# A minibinder for a DUF1311 domain-containing protein

The target is a DUF1311 domain-containing protein from Hyphomicrobiales.

Target sequence: MRLPVAVALCLAALPAAAQDWDCDKPADLPQQGMNWCAYQDWQRADRALNVAWPLVVEKAKALDEINREYHPEQANFHDNLLKAQRAWIDYRDGHCGAEGAQYTGGSIRPLIENSCKAQMTRMRTEELLLLLEEG

Starting binder sequence: MSKREKKEAKLRLRYVVAVAKILGKDEEKVEELEKAIDEEDLEEALRLARKFLKEMMKEYKGDPDLSRLLKKMASPIERILEREF

Modelled complex:
């Protein structure tokens, strides 16, 4: 077998540059830039949620372990936390998709959806952090 | 410190360890903090965690979401240090 490897090839496929939108003043950008900045904003909010999430999961497991001996049917913090998080993801995507659908065919739709998700993700992160405050 | 206050301090310190691991921060500092917690040298553990959080907050100054989270981790540690030490 001696077919040439199209490997060089990853070089030809690489993006020519990193993202070059300046998100300091996103309202000054064209729609594509505003959409991209809203996506980045949601990704920052999502990263913070993913930092908070394992902390709450660890607390939930620890509290359930303490309660398993004397209150086994009530040691369900982790199960309810998982149920709530799965439902929240579906709610976020459904609600923000509905907001975006008001702009079907418009180039603004990703801005609306990403901004919606960023706001909801920040609110959810605050709820998770409040669960860490209870002793 | 009371038994309840020691439990709170350890919980707050373990959150700092977890955050540092998730963010992939200085493994040697994480191990130093874990050792102080395990040895129940809580004053040293709290001072290490405060310093570590300040370093992380400086690194993530341009990220308002992580900065807010780190500040929420730092406030209880500062309060315990001011009250107890």
């Amino acid at each position: 077998m001696r077919l040439p490897v199209a490997v060089a090839l990853c070089l030809a496929a690489l993006p020519a540059a990193a993202q070059d939108w300046d998100c300091d003043k996103p309202a000054d950008l064209p729609q594509q830039g505003m959409n991209w900045c809203a996506y980045q904003d949601w990704q920052r909010a999502d990263r913070a949620l993913n930092v908070a999430w394992p902390l709450v999961v660890e607390k939930a497991k620890a509290l359930d372990e303490i309660n398993r001996e004397y209150h086994p049917e009530q040691a369900n913090f982790h199960d309810n936390l998982l149920k709530a998080q799965r439902a929240w993801i579906d709610y976020r995507d459904g609600h923000c998709g509905a907001e975006g659908a008001q702009y079907t065919g418009g180039s603004i739709r990703p801005l609306i959806e990403n901004s919606c998700k960023a706001q909801m993700t920040r609110m959810r992160t605050e709820e998770l952090l409040l669960l860490l405050e209870e002793g | 410190m009371s038994k309840r206050e020691k439990k709170e301090a350890k919980l707050r310190l373990r959150y700092v360890v977890a955050v540092a691991k998730i963010l992939g921060k200085d493994e040697e500092k994480v191990e130093e903090l874990e050792k102080a917690i395990d040895e129940e040298d809580l004053e040293e553990a709290l001072r290490l965690a405060r310093k570590f959080l300040k370093e992380m907050m400086k690194e993530y100054k341009g990220d308002p979401d992580l900065s807010r989270l780190l500040k929420k981790m730092a406030s209880p540690i500062e309060r315990i240090l001011e009250r107890e030490f």

All structures and changes in binding described here are computed from predicted interfaces rather than measured.

## Step 1. R68N and M73Y

Changing the binder with R68N and M73Y is predicted to be strongly damaging. On helix 4, R68 forms a salt bridge with the target's E126, which the shorter, neutral asparagine gives up, and the binder's K72 also loses its bridge to E126. Y73 keeps methionine's contact with the target's L55 and adds L132. Lost charge pairing and a bulky ring are both possible causes. The starting design remains the template.

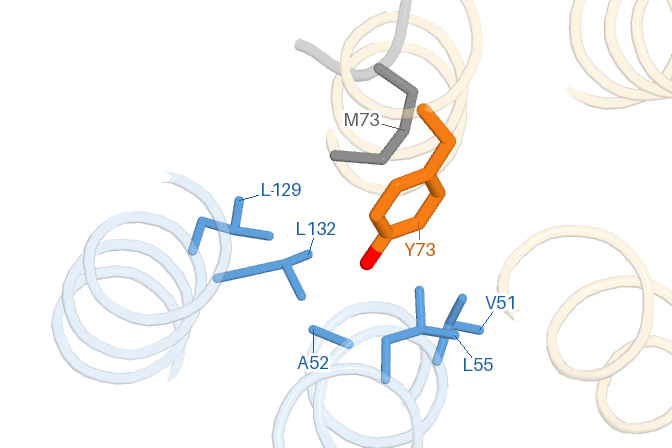
M73Y beside the target's V51, A52, L55, L129 and L132, with the old side chain gray, the new one orange and target residues blue. In every panel, a dashed line is a polar contact in that particular model; the discussion ignores those that don't recur across predictions.

## Step 2. M57Q and I77V

Together, M57Q in binder helix 3 and I77V in helix 4 are predicted to be tolerated. Neither position has a steady contact with the target before or after, which probably explains why they matter so little. The template stays as it is.

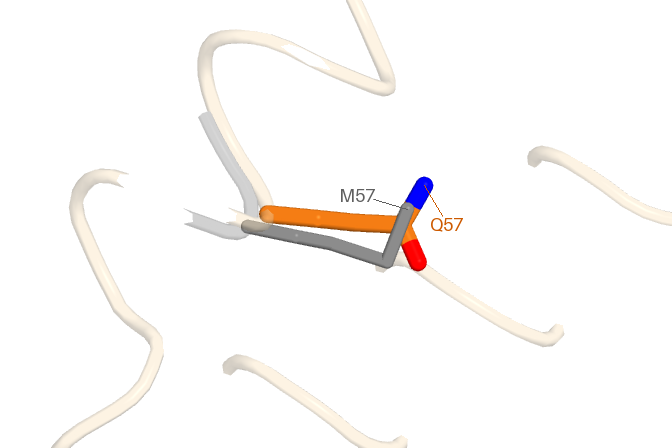
M57Q, with no target residue near enough to be drawn.

## Step 3. D63I and D65L

The pair D63I and D65L is predicted to be severely damaging and is discarded. The binder's D63, in the loop before helix 4, forms a salt bridge with the target's R47, while D65 pairs with R122, and both lie against R44. Hydrophobic side chains cannot complement these arginines, which may be why the variant cannot be placed reliably on the target.

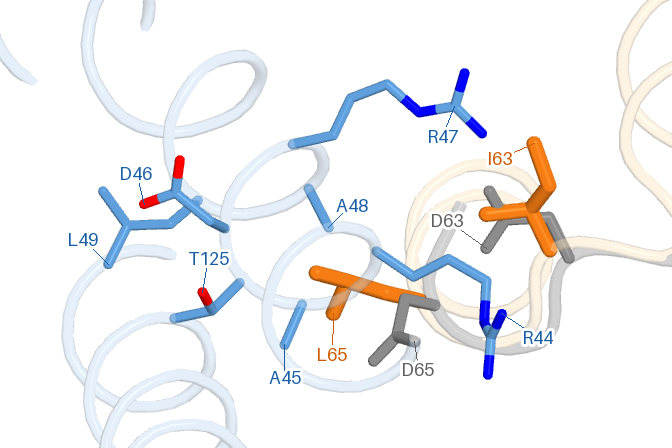
D63I and D65L laid onto the template's pose, near the target's R44, A45, R47 and A48.

## Step 4. V19A and R68Q

With V19A and R68Q, the predicted effect is damaging. V19, on binder helix 1, rests against the target's V51 and L55, which the smaller alanine only grazes. Q68 trades the salt bridge to the target's E126 for a hydrogen bond, and the binder's D63 and D65 lose contact with the target's R44. Thinner hydrophobic packing plausibly contributes, though it is not tested alone. Neither change is kept.

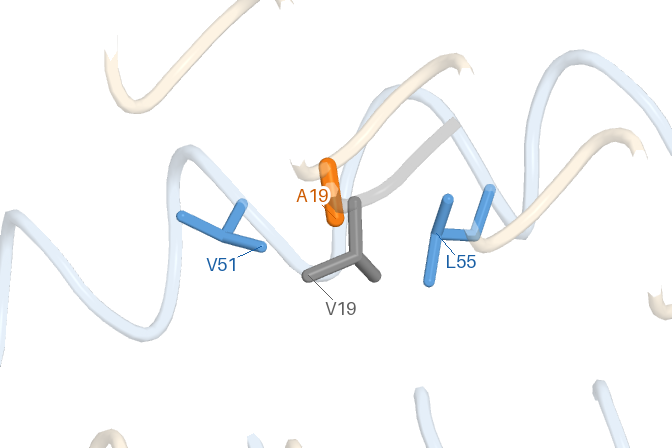
V19A opposite the target's V51 and L55.

## Step 5. K7N and K72R

Combining K7N with K72R is predicted to be advantageous. The binder's K72 pairs with the target's E126 and lies against L129. Arginine keeps both contacts and adds a salt bridge to E133, as its broad guanidinium group can serve two carboxylates. Position 7, on helix 1, has no steady target contact in either form, so K72R is the likelier contributor, although it is not isolated. Both changes enter the template.

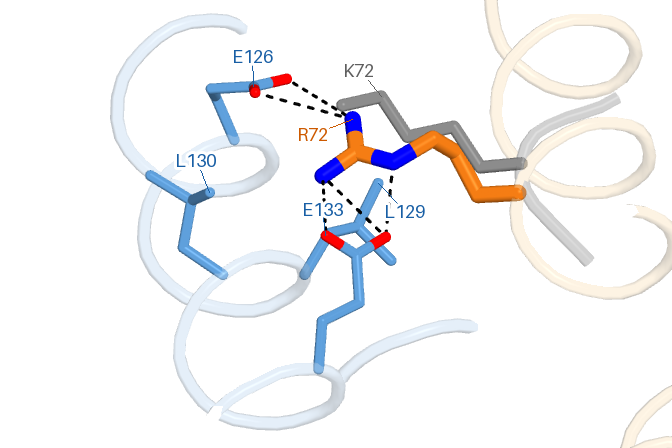
K72R among the target's E126, L129, L130 and E133.

## Step 6. Y15I and M73H

Y15I with M73H is predicted to be highly damaging. In the current template, Y15 on helix 1 and M73 both contact the target's L55 and L132. Isoleucine preserves these contacts at position 15, whereas H73 has no steady partner. A short, polar ring seems a poor substitute for flexible methionine beside two leucines. The template is unchanged.

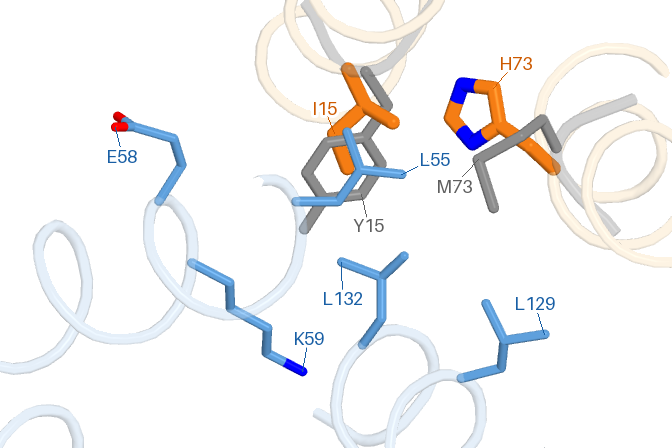
Y15I and M73H near the target's L55, E58, K59, L129 and L132.

## Step 7. Y15I and M73R

Pairing Y15I with M73R is predicted to be tolerated. I15 again contacts the target's L55 and L132. R73 gives up L55, but stays against L132 and forms a salt bridge with E133, a trade its long stem and charged tip permit. Since this variant differs from the previous one only at position 73, that loss points to histidine. With no clear gain, these changes are not adopted.

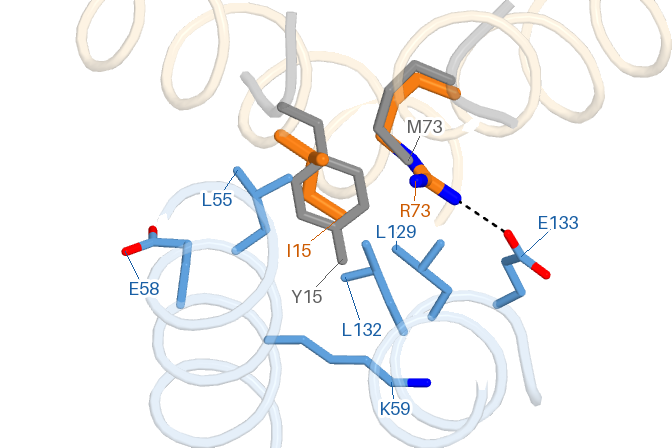
Y15I and M73R with the target's L55, L132 and E133.

## Step 8. D63K and D65G

The changes D63K and D65G are predicted to be severely damaging. In this template, D63 only brushes the target's R44, while D65 holds its salt bridge with R122. Lysine brings positive charge toward the arginines, and glycine removes the bridging carboxylate and may loosen helix 4. No dependable binding arrangement emerges, and the template stands.

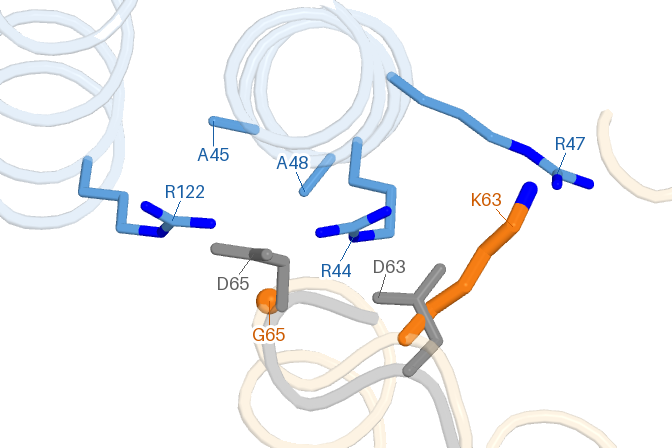
D63K and D65G laid onto the template's pose, beside the target's R44, R47 and R122.

## Step 9. D65N and L66F

Introducing D65N and L66F is predicted to be strongly damaging. Asparagine resembles aspartate in shape but lacks the charge to pair with the target's R122. The binder's L66 nestles against the target's R47, A48 and V51, where a phenyl ring may be too large. The variant's placement is too uncertain to assign new contacts, and it is set aside.

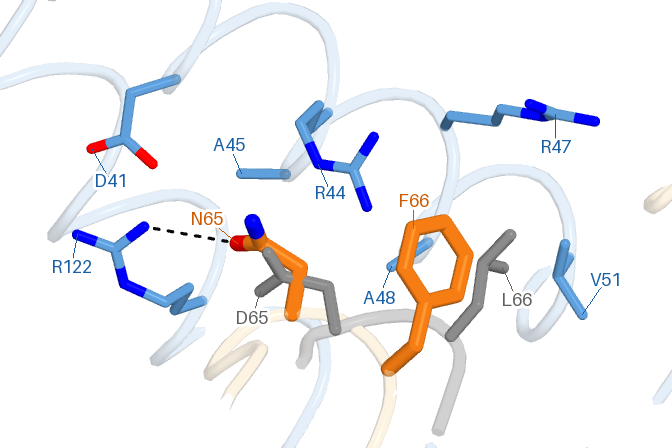
D65N and L66F near the target's R47, A48, V51 and R122.

## Step 10. V19E and D63V

For V19E with D63V, the prediction is heavily damaging, and the template is retained. Glutamate puts a charge where valine meets the target's hydrophobic V51 and L55, while V63 removes an acid near the target's R44. Either mismatch could explain why the modelled complex is no longer reliable.

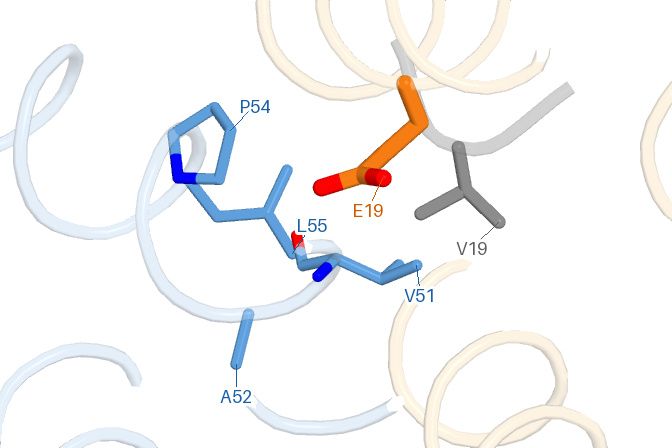
V19E facing the target's V51, A52, P54 and L55.

## Step 11. V19Y and L66V

V19Y and L66V together are predicted to be very damaging. Both original binder residues contact the target's V51. Tyrosine may crowd that surface, while the shorter valine may fall short of leucine's reach across the target's R47, A48 and V51. These remain inferences, as the variant has no trustworthy position on the target. It is not carried forward.

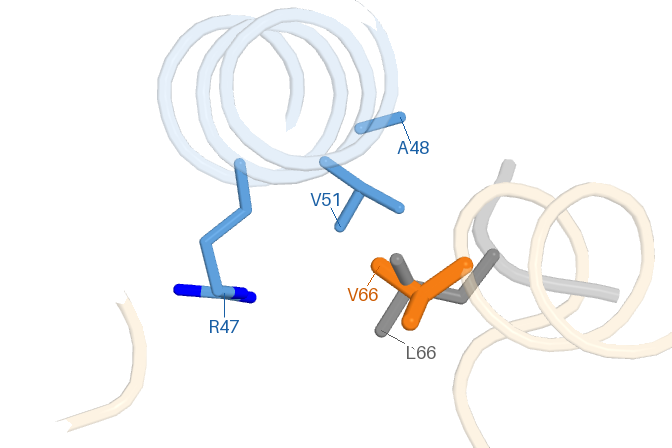
L66V beside the target's R47, A48 and V51.

## Step 12. Y15W and R68S

The combination of Y15W and R68S is predicted to be tolerated. Tryptophan covers the target's L55 and L132 as tyrosine does, suggesting that this patch accepts varied hydrophobic shapes. Serine loses arginine's salt bridge to the target's E126, so that bridge appears dispensable in a binder carrying R72. The template remains the same.

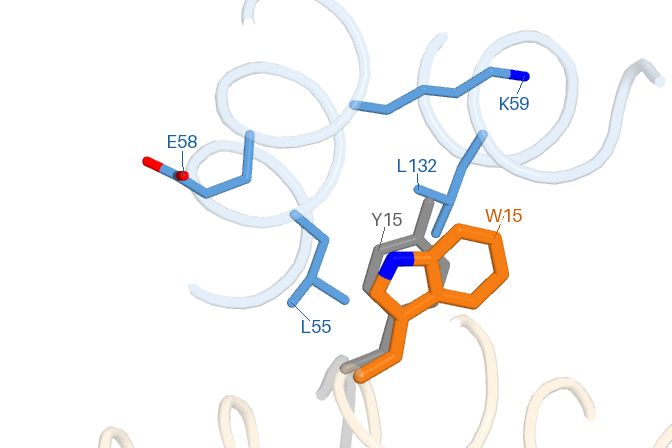
Y15W against the target's L55, E58, K59 and L132.

## Step 13. A18I and R68N

Making A18I alongside R68N is predicted to be advantageous, and the variant becomes the template. On binder helix 1, A18 scarcely reaches the target's L55, whereas isoleucine packs against P54, L55 and E58. The binder's Y15 also gains contact with E58. N68 gives up the salt bridge and only skims the target's E126 and L129, so fuller packing at position 18 is the probable benefit. The result also casts suspicion on M73Y in step 1, although the template there differs.

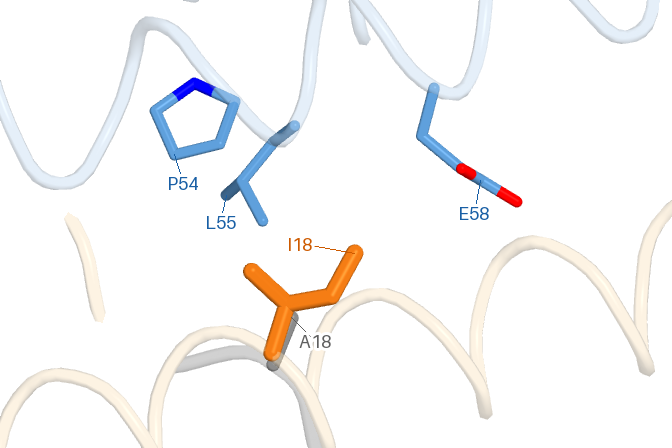
A18I with the target's P54, L55 and E58.

## Step 14. I18V and V19F

I18V combined with V19F is predicted to be damaging. V18 retains all of isoleucine's partners on the target, P54, L55 and E58, but F19 keeps only V51 and loses L55. The ring may fit poorly where compact valine touches both, though the smaller side chain at position 18 could share the cost. Both changes are dropped.

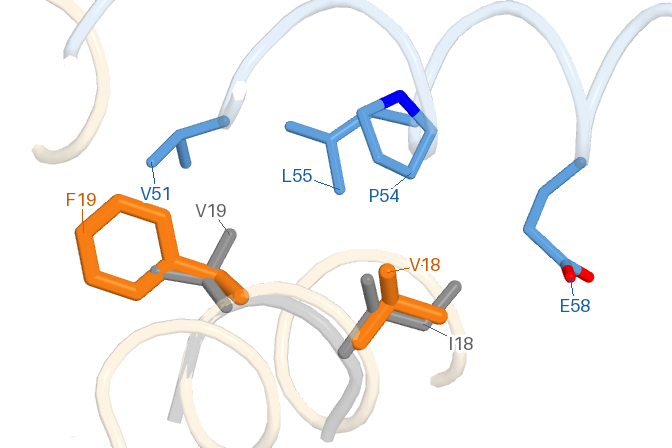
I18V and V19F beside the target's V51, P54, L55 and E58.

## Step 15. A45G and L69I

The binder changes A45G and L69I are predicted to be advantageous. Position 45, in helix 3, has no steady target contact before or after. On helix 4, L69 touches the target's V51, A52 and L129, and isoleucine exchanges A52 for A48. The binder's D65 also gains A48, while I18 loses the target's P54. Branching nearer the backbone may suit this surface, but the contacts do not clearly explain the gain. Both changes join the template.

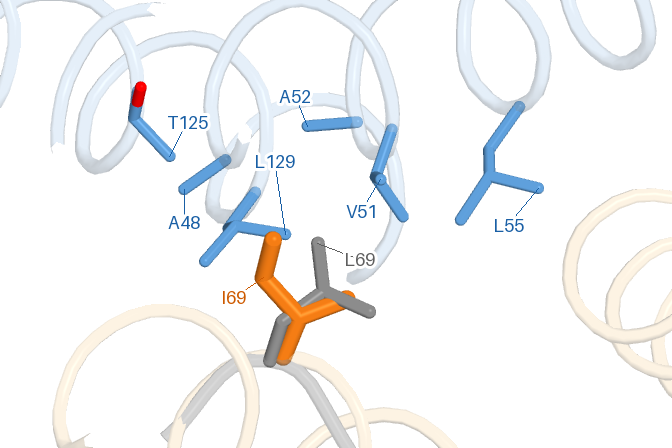
L69I among the target's A48, V51, A52 and L129.

## Step 16. L11F and R72V

Applying L11F and R72V is predicted to be damaging. On helix 1, L11 lies along the target's E58 and K59, while phenylalanine contacts A62 instead. V72 still touches the target's L129 but forfeits the salt bridges to E126 and E133, which a new hydrogen bond from the binder's N68 to E126 apparently cannot offset. The shift at position 11 may also contribute. The template is kept.

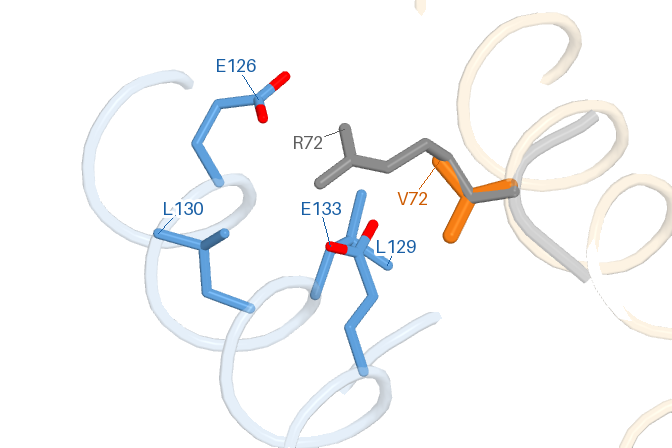
R72V near the target's E126, L129, L130 and E133.

## The resulting design

The best design is the template from step 15, carrying K7N, A18I, A45G, R68N, L69I and K72R. It is predicted to bind much better than the starting design, with a confidently modelled interface.

Final sequence: MSKREKNEAKLRLRYVVIVAKILGKDEEKVEELEKAIDEEDLEEGLRLARKFLKEMMKEYKGDPDLSNILKRMASPIERILEREF

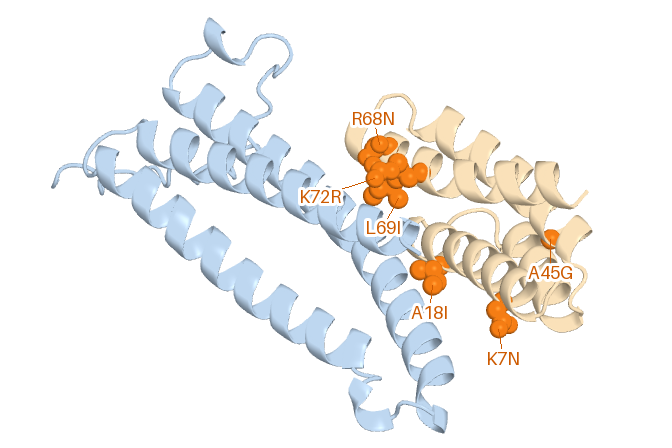
The final complex, with the target pale blue, the binder pale orange and side chains differing from the start as orange spheres.

## What this target wants from a binder

The predictions favor hydrophobic packing flanked by complementary charges, though paired changes leave individual contributions uncertain. Binder helices 1 and 4 cover the target's A48, V51, P54, L55, L129 and L132 with medium-sized aliphatic residues: I18, V19, I22, L66, I69 and M73. Position 15 accepts tyrosine, tryptophan or isoleucine in the combinations tried, and L11 lies along the target's E58 and K59.

At the edges, the favored binder has aspartates at 63 and 65, facing the target's R47 and R122, and arginine at 72, spanning E126 and E133. Its R12 hydrogen-bonds to the backbone of the target's L132, while position 68 can do without a charge.

The predictions argue against removing the two aspartates, resizing V19 or L66, placing a charge at 19, or putting valine at 72. At position 73, arginine is tolerated alongside Y15I, but histidine and probably tyrosine are best avoided.